Nanobody mutations at the interface with ribonuclease P protein component

The target is the ribonuclease P protein component from Prevotellaceae: MSEQKTFTLPKQERLCSRTLIEQLFLGHSQHKKEWPVRVVYQVVKRKDEDDAQAEVLMSVSKRYFKRAVKRNLVKRQLRESYRLHKAILTDVLALHPDTKILIAFIWLSGQTYDSVKVEKAVKAALEKIVDSLEQ

The starting nanobody, numbered sequentially like the target, is: QVQLVESGGGLVQAGDSLRLSCAASGLTFDIYTMGWFRQAPGREREFVASILLDLDFTYGTDSVKGRFAISRDNAKNTMYLQMNSLKPEDTAVYYCAATSGFTLKTGYDYWGQGTQVTVSS

All structures and binding outcomes here are predicted from modelled complexes, not measured.

The first design carries L104M in CDR3, and predicted affinity falls sharply. Like leucine, methionine lies against target F25 and L26 and keeps the backbone hydrogen bond to F25, so the contacts do not explain the loss. The starting sequence remains the incumbent.

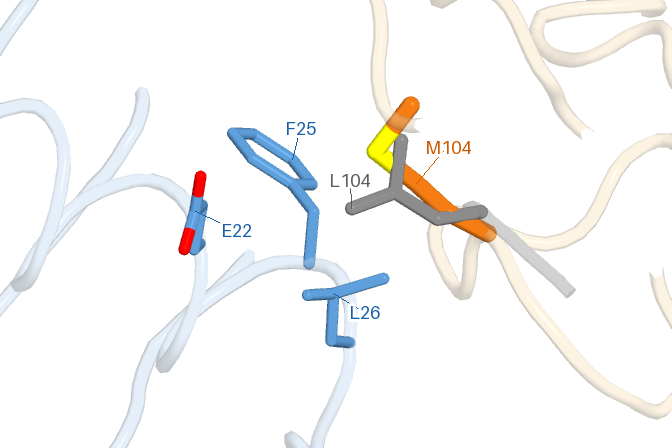
L104M beside target E22, F25 and L26, with the old side chain gray, the new one orange and the target blue. In every panel, a dashed line is a polar contact in that particular model; a bond that most other predictions lack is treated as absent in the text.

With T103F and L104V, the modelled interface deteriorates severely. Binder T103 only grazes target F25, while L104 rests on F25 and L26. The variant cannot be placed reliably. Valine may be too short to replace leucine, but the added phenylalanine could also be responsible.

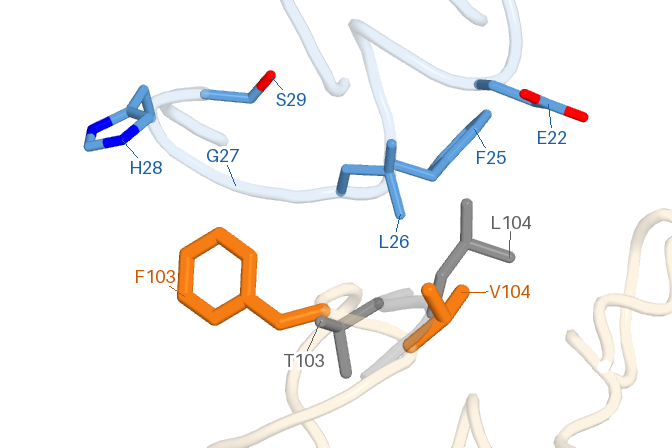
T103F and L104V near target F25, L26, G27 and H28.

The CDR3 pair T99S and T103R outperforms the incumbent in silico. Binder position 99 has no persistent contact in either form. The longer R103 extends a light touch on target F25 to G27 and H28, and binder F102 gains target H31, R38 and V40. Wider CDR3 coverage may help, although neither mutation is isolated. Both are carried forward.

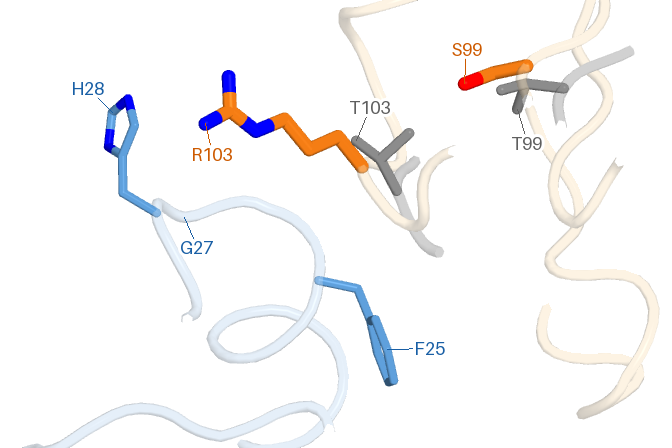
T99S and T103R with target F25, G27 and H28.

D56N and F57W in CDR2 send computed binding far down. Binder D56 has no lasting contact, whereas F57 lies along the target helix at R18, I21 and E22. No dependable binding mode emerges. Tryptophan may crowd the helix, though the lost charge at 56 could also matter.

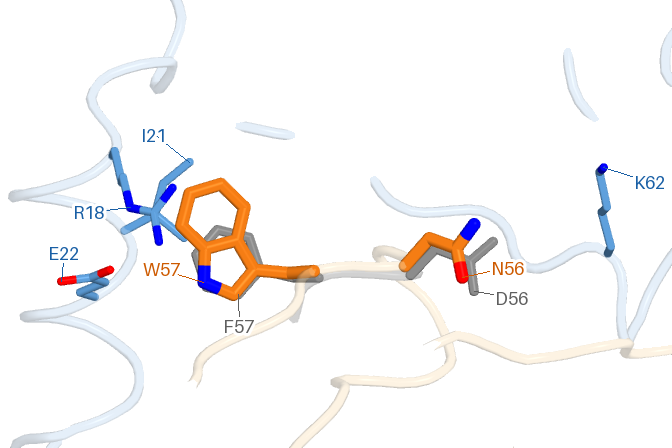
D56N and F57W near target R18, I21, E22 and K62.

The G101L design is expected to be a much weaker binder. Neither residue engages the target consistently, so the contacts offer no explanation. Glycine may permit a CDR3 backbone shape that leucine disfavors.

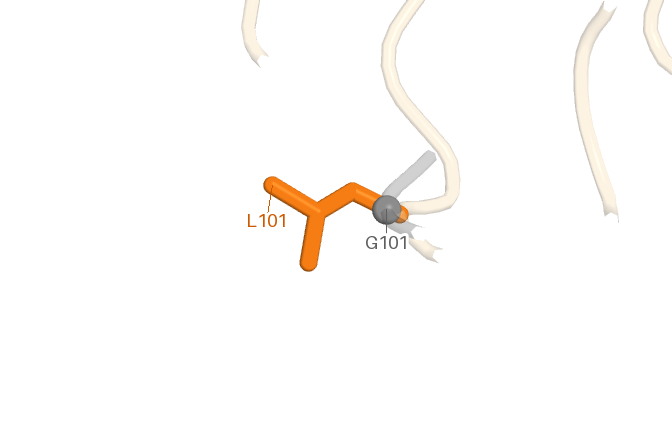
G101L, with no target residue close enough to be drawn.

Combining F29S in CDR1 with R103G lowers predicted affinity. Serine keeps the backbone hydrogen bond to target R63 but loses the ring's packing against R63 and Y64. Glycine at 103 skims only target F25, giving up G27 and H28. Either loss could contribute.

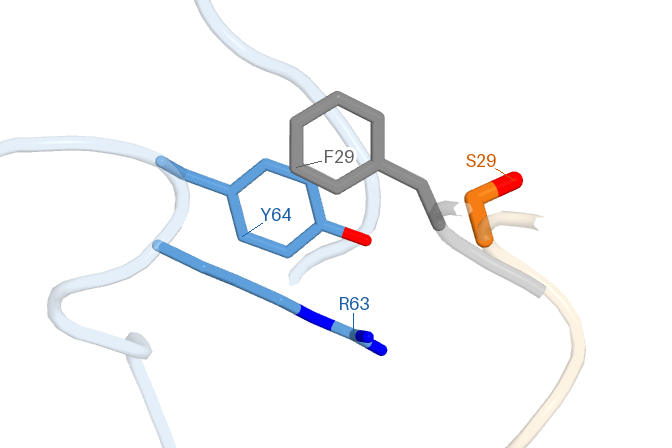
F29S beside target R63 and Y64.

F57G with L104F underperforms by a wide margin in silico, and its position on the target is uncertain. Glycine removes the side chain covering target R18, I21 and E22, while phenylalanine adds bulk where leucine meets F25 and L26. Their effects cannot be separated.

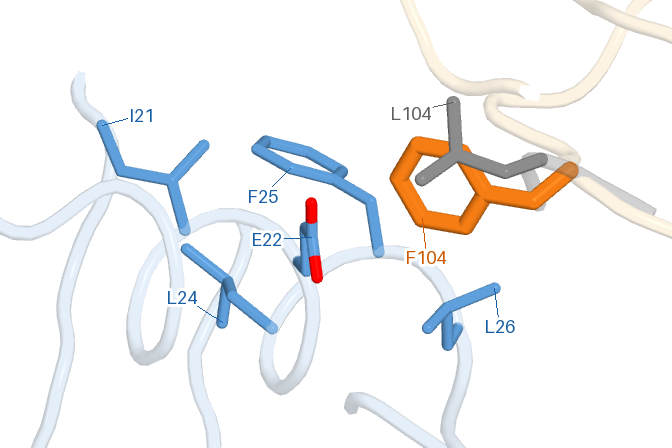
L104F, overlaid on the earlier pose, near target I21, E22, F25 and L26.

When F29S is made alone, computed binding goes down. The backbone bond to target R63 again survives while packing against R63 and Y64 disappears, suggesting that the ring's contacts are useful in this incumbent. R103G is therefore not needed to produce a decline.

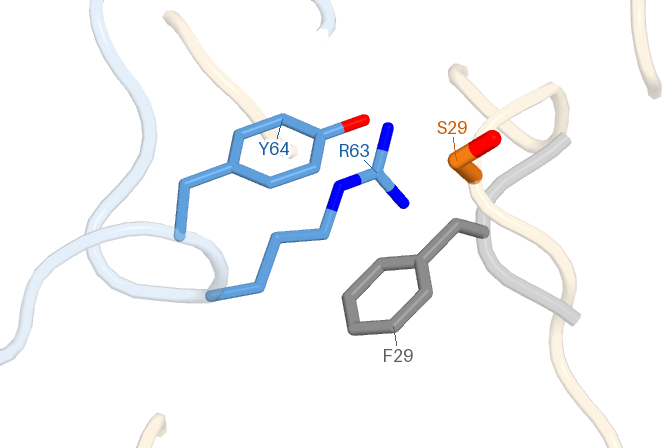
F29S with target R63 and Y64.

F29Y and F57L leave predicted affinity essentially unchanged. Leucine covers target R18, I21 and E22 as phenylalanine does, so an aromatic ring appears unnecessary there. Tyrosine retains target Y64 but loses R63. Binder D54 also loses its hydrogen bond to target S61, and F102 its contact with V40. The incumbent stays.

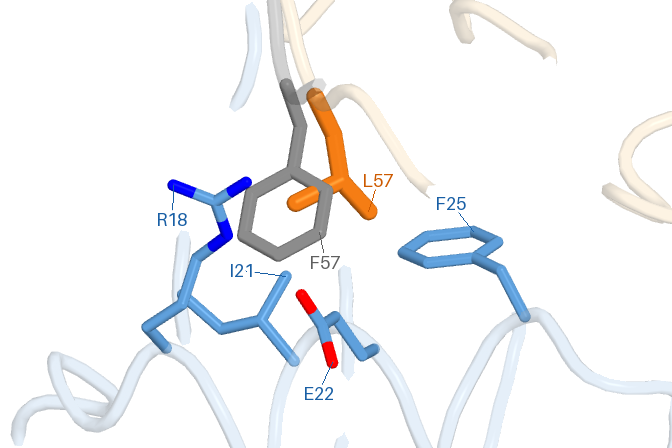
F57L against target R18, I21, E22 and F25.

After Y32N in CDR1, computed binding holds roughly level. Tyrosine lies against target R63 and L108, while the smaller asparagine only brushes R63. Binder F29 loses its packing and D54 its bond to target S61, but D54 gains target I106 and R103 hydrogen-bonds to target H28. These shifts may offset each other, and the mutation is not kept.

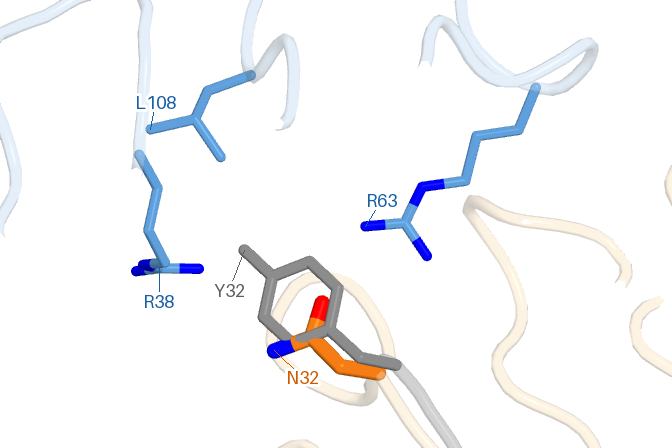
Y32N near target R38, R63 and L108.

F102H improves the modelled interface. Histidine keeps target F25, R38 and I106, gives up H31 and V40, and adds a hydrogen bond to R38. A ring that can both pack and accept a hydrogen bond plausibly suits this mixed nonpolar and basic patch. Elsewhere, binder L53 gains target R63 as F29 loses it, R103 settles against target H31, the D54 bond to target S61 is lost, and framework R72 approaches the like-charged R63. This design becomes the incumbent.

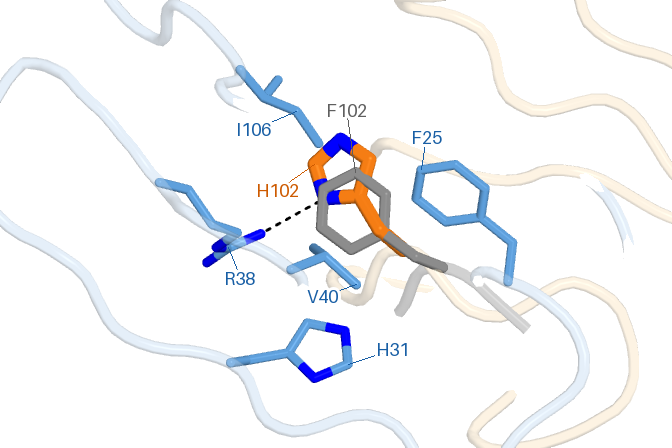
F102H among target F25, H31, R38, V40 and I106.

Predicted affinity falls steeply with L52F in CDR2. Leucine sits against target F25, and the variant has no trustworthy placement. The larger, rigid ring may not fit beside a residue that binder L55, H102 and L104 also contact.

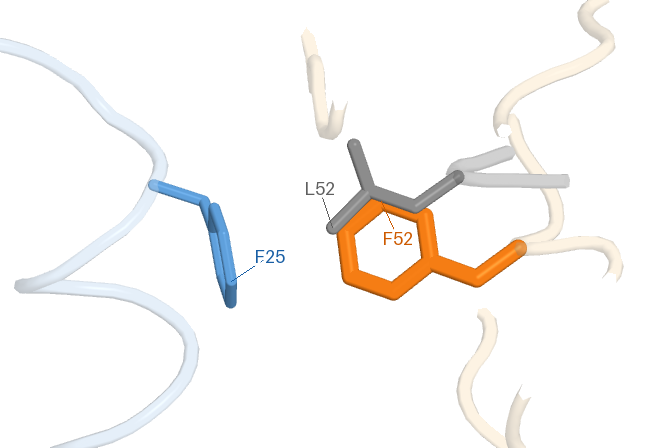
L52F beside target F25.

The L55E design is expected to bind far more weakly. Leucine contacts target F25 and the strand residues L57 and S59, and with glutamate the complex is not modelled reliably. Burying a carboxylate in this largely nonpolar site is probably costly, despite the target's many basic residues.

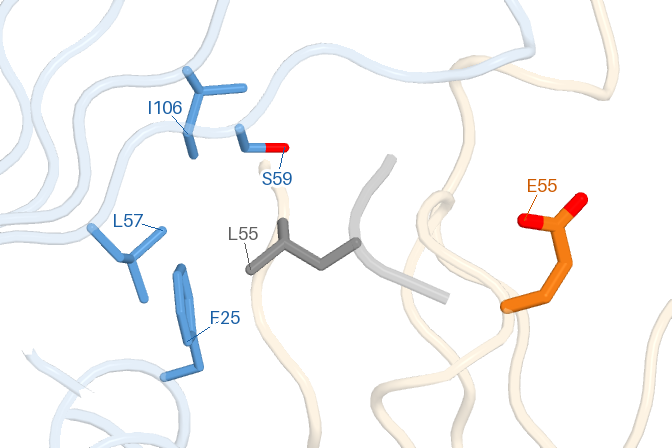
L55E, overlaid on the earlier pose, near target F25, L57, S59 and I106.

I31L together with L55T drives computed binding sharply down, leaving no credible pose. Binder I31 hydrogen-bonds to target R63 through its backbone, which leucine could in principle also do. The shorter, polar threonine may fill the site at target F25, L57 and S59 poorly, but its effect is not isolated.

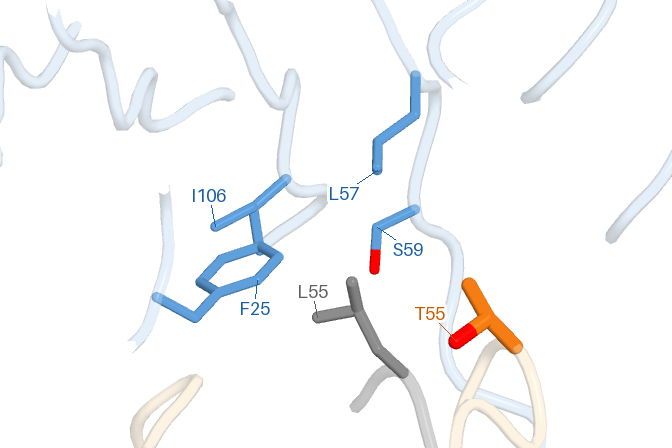
L55T near target F25, L57, S59 and I106.

On the H102 incumbent, F29S makes little difference to predicted affinity. Here binder F29 contacts only target Y64. Serine exchanges that for a backbone hydrogen bond to target R63, while binder L53 loses R63. The ring may simply have less to lose than before. F29 is retained.

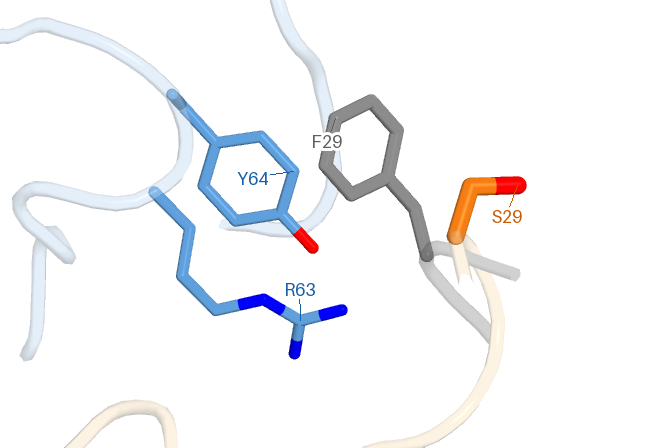
F29S next to target R63 and Y64.

With L53P, the modelled interface deteriorates greatly. Leucine rests against target R63, and the proline variant cannot be positioned with confidence. Proline restricts the backbone and removes an amide hydrogen, which may distort CDR2 between the contacting residues L52, D54 and L55.

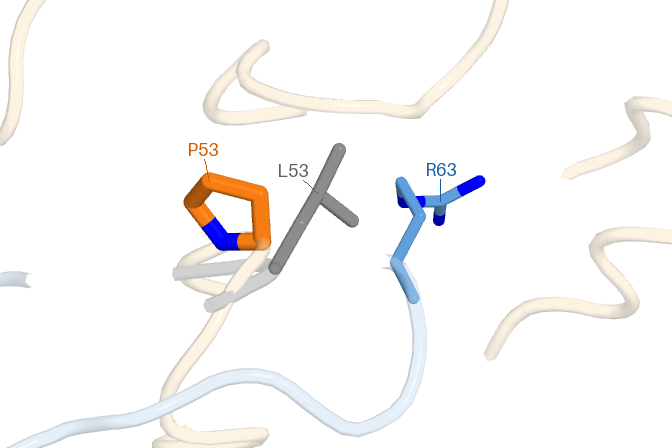
L53P beside target R63.

Y32H raises predicted affinity. Tyrosine in this incumbent leans on target L108, whereas histidine lightly touches R38, R63, Y64 and L108. Binder F29 regains target R63, and D54 now packs against and hydrogen-bonds to target Y64. The benefit may be indirect, with the smaller ring letting its neighbors settle, although the small asparagine gave no gain on an earlier incumbent. The mutation is carried forward.

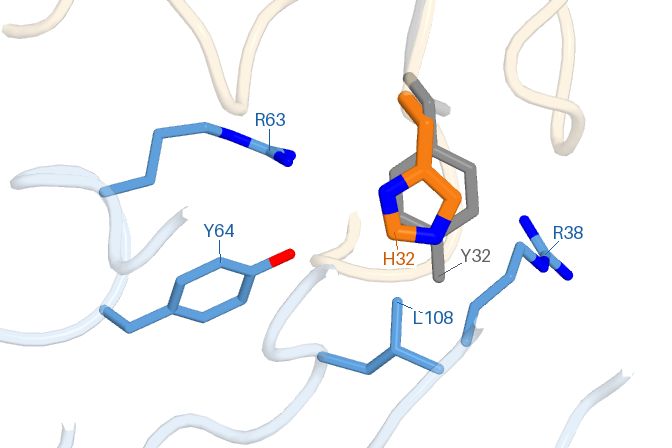
Y32H among target R38, R63, Y64 and L108.

L55A paired with R103F underperforms heavily in silico. Alanine loses target F25 and L57 and only skims S59 and S61, while phenylalanine keeps target H31 and adds S29. Binder L53 and D56 form hydrogen bonds to target S61, but F29 loses its packing on R63 and Y64. Emptying the leucine's site is a plausible cause, consistent with L55E, though R103F may contribute.

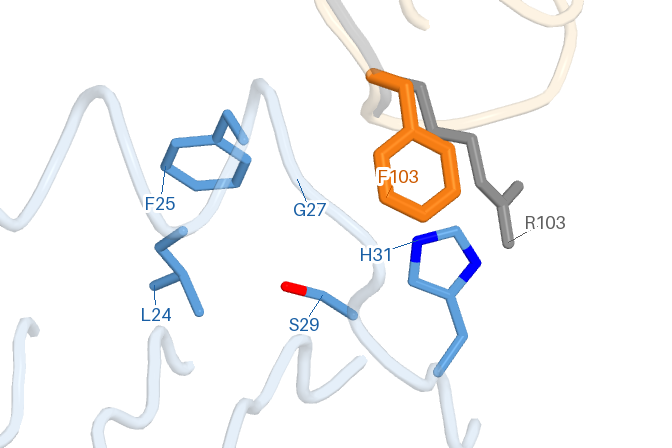
R103F near target F25, G27, S29 and H31.

The best design overall carries Y32H, T99S, F102H and T103R. It is modelled with confidence and expected to be a much stronger binder than the start: QVQLVESGGGLVQAGDSLRLSCAASGLTFDIHTMGWFRQAPGREREFVASILLDLDFTYGTDSVKGRFAISRDNAKNTMYLQMNSLKPEDTAVYYCAASSGHRLKTGYDYWGQGTQVTVSS

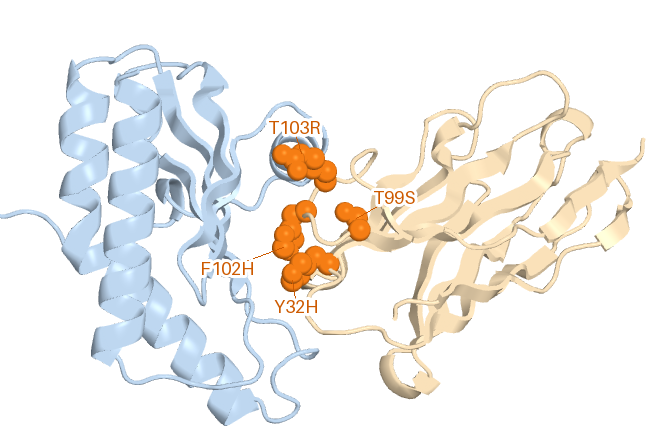
The final complex, with the target pale blue, the binder pale orange and side chains that differ from the start as orange spheres.

The predictions favor a nonpolar core around target F25, with leucines at binder positions 52, 55 and 104. L55 also covers target L57 and S59, and L104 adds L26 and a backbone hydrogen bond to F25. Along the target helix, binder 57 appears to need a hydrophobic side chain, phenylalanine or leucine, over R18, I21 and E22, supported by binder T58, Y59 and K105, which are never varied.

Around this core, the models prefer residues that combine packing with polar contacts. Binder H102 hydrogen-bonds to target R38, and R103, favored together with S99, reaches target H31. At the target's R63 and Y64 loop, the preferred arrangement has histidine at binder 32, packing from F29 and L53, and D54 forming a salt bridge to R63 and a hydrogen bond to Y64. The value of the F29 ring depends on its surroundings.

The predictions argue against extra bulk at binder 52, proline at 53, leucine in place of G101, and a negative charge at 55. Shrinking L55 and putting tryptophan or glycine at 57 also look unfavorable, though only paired mutations test these. Every design that replaces L104, even with methionine, is predicted to bind far more weakly.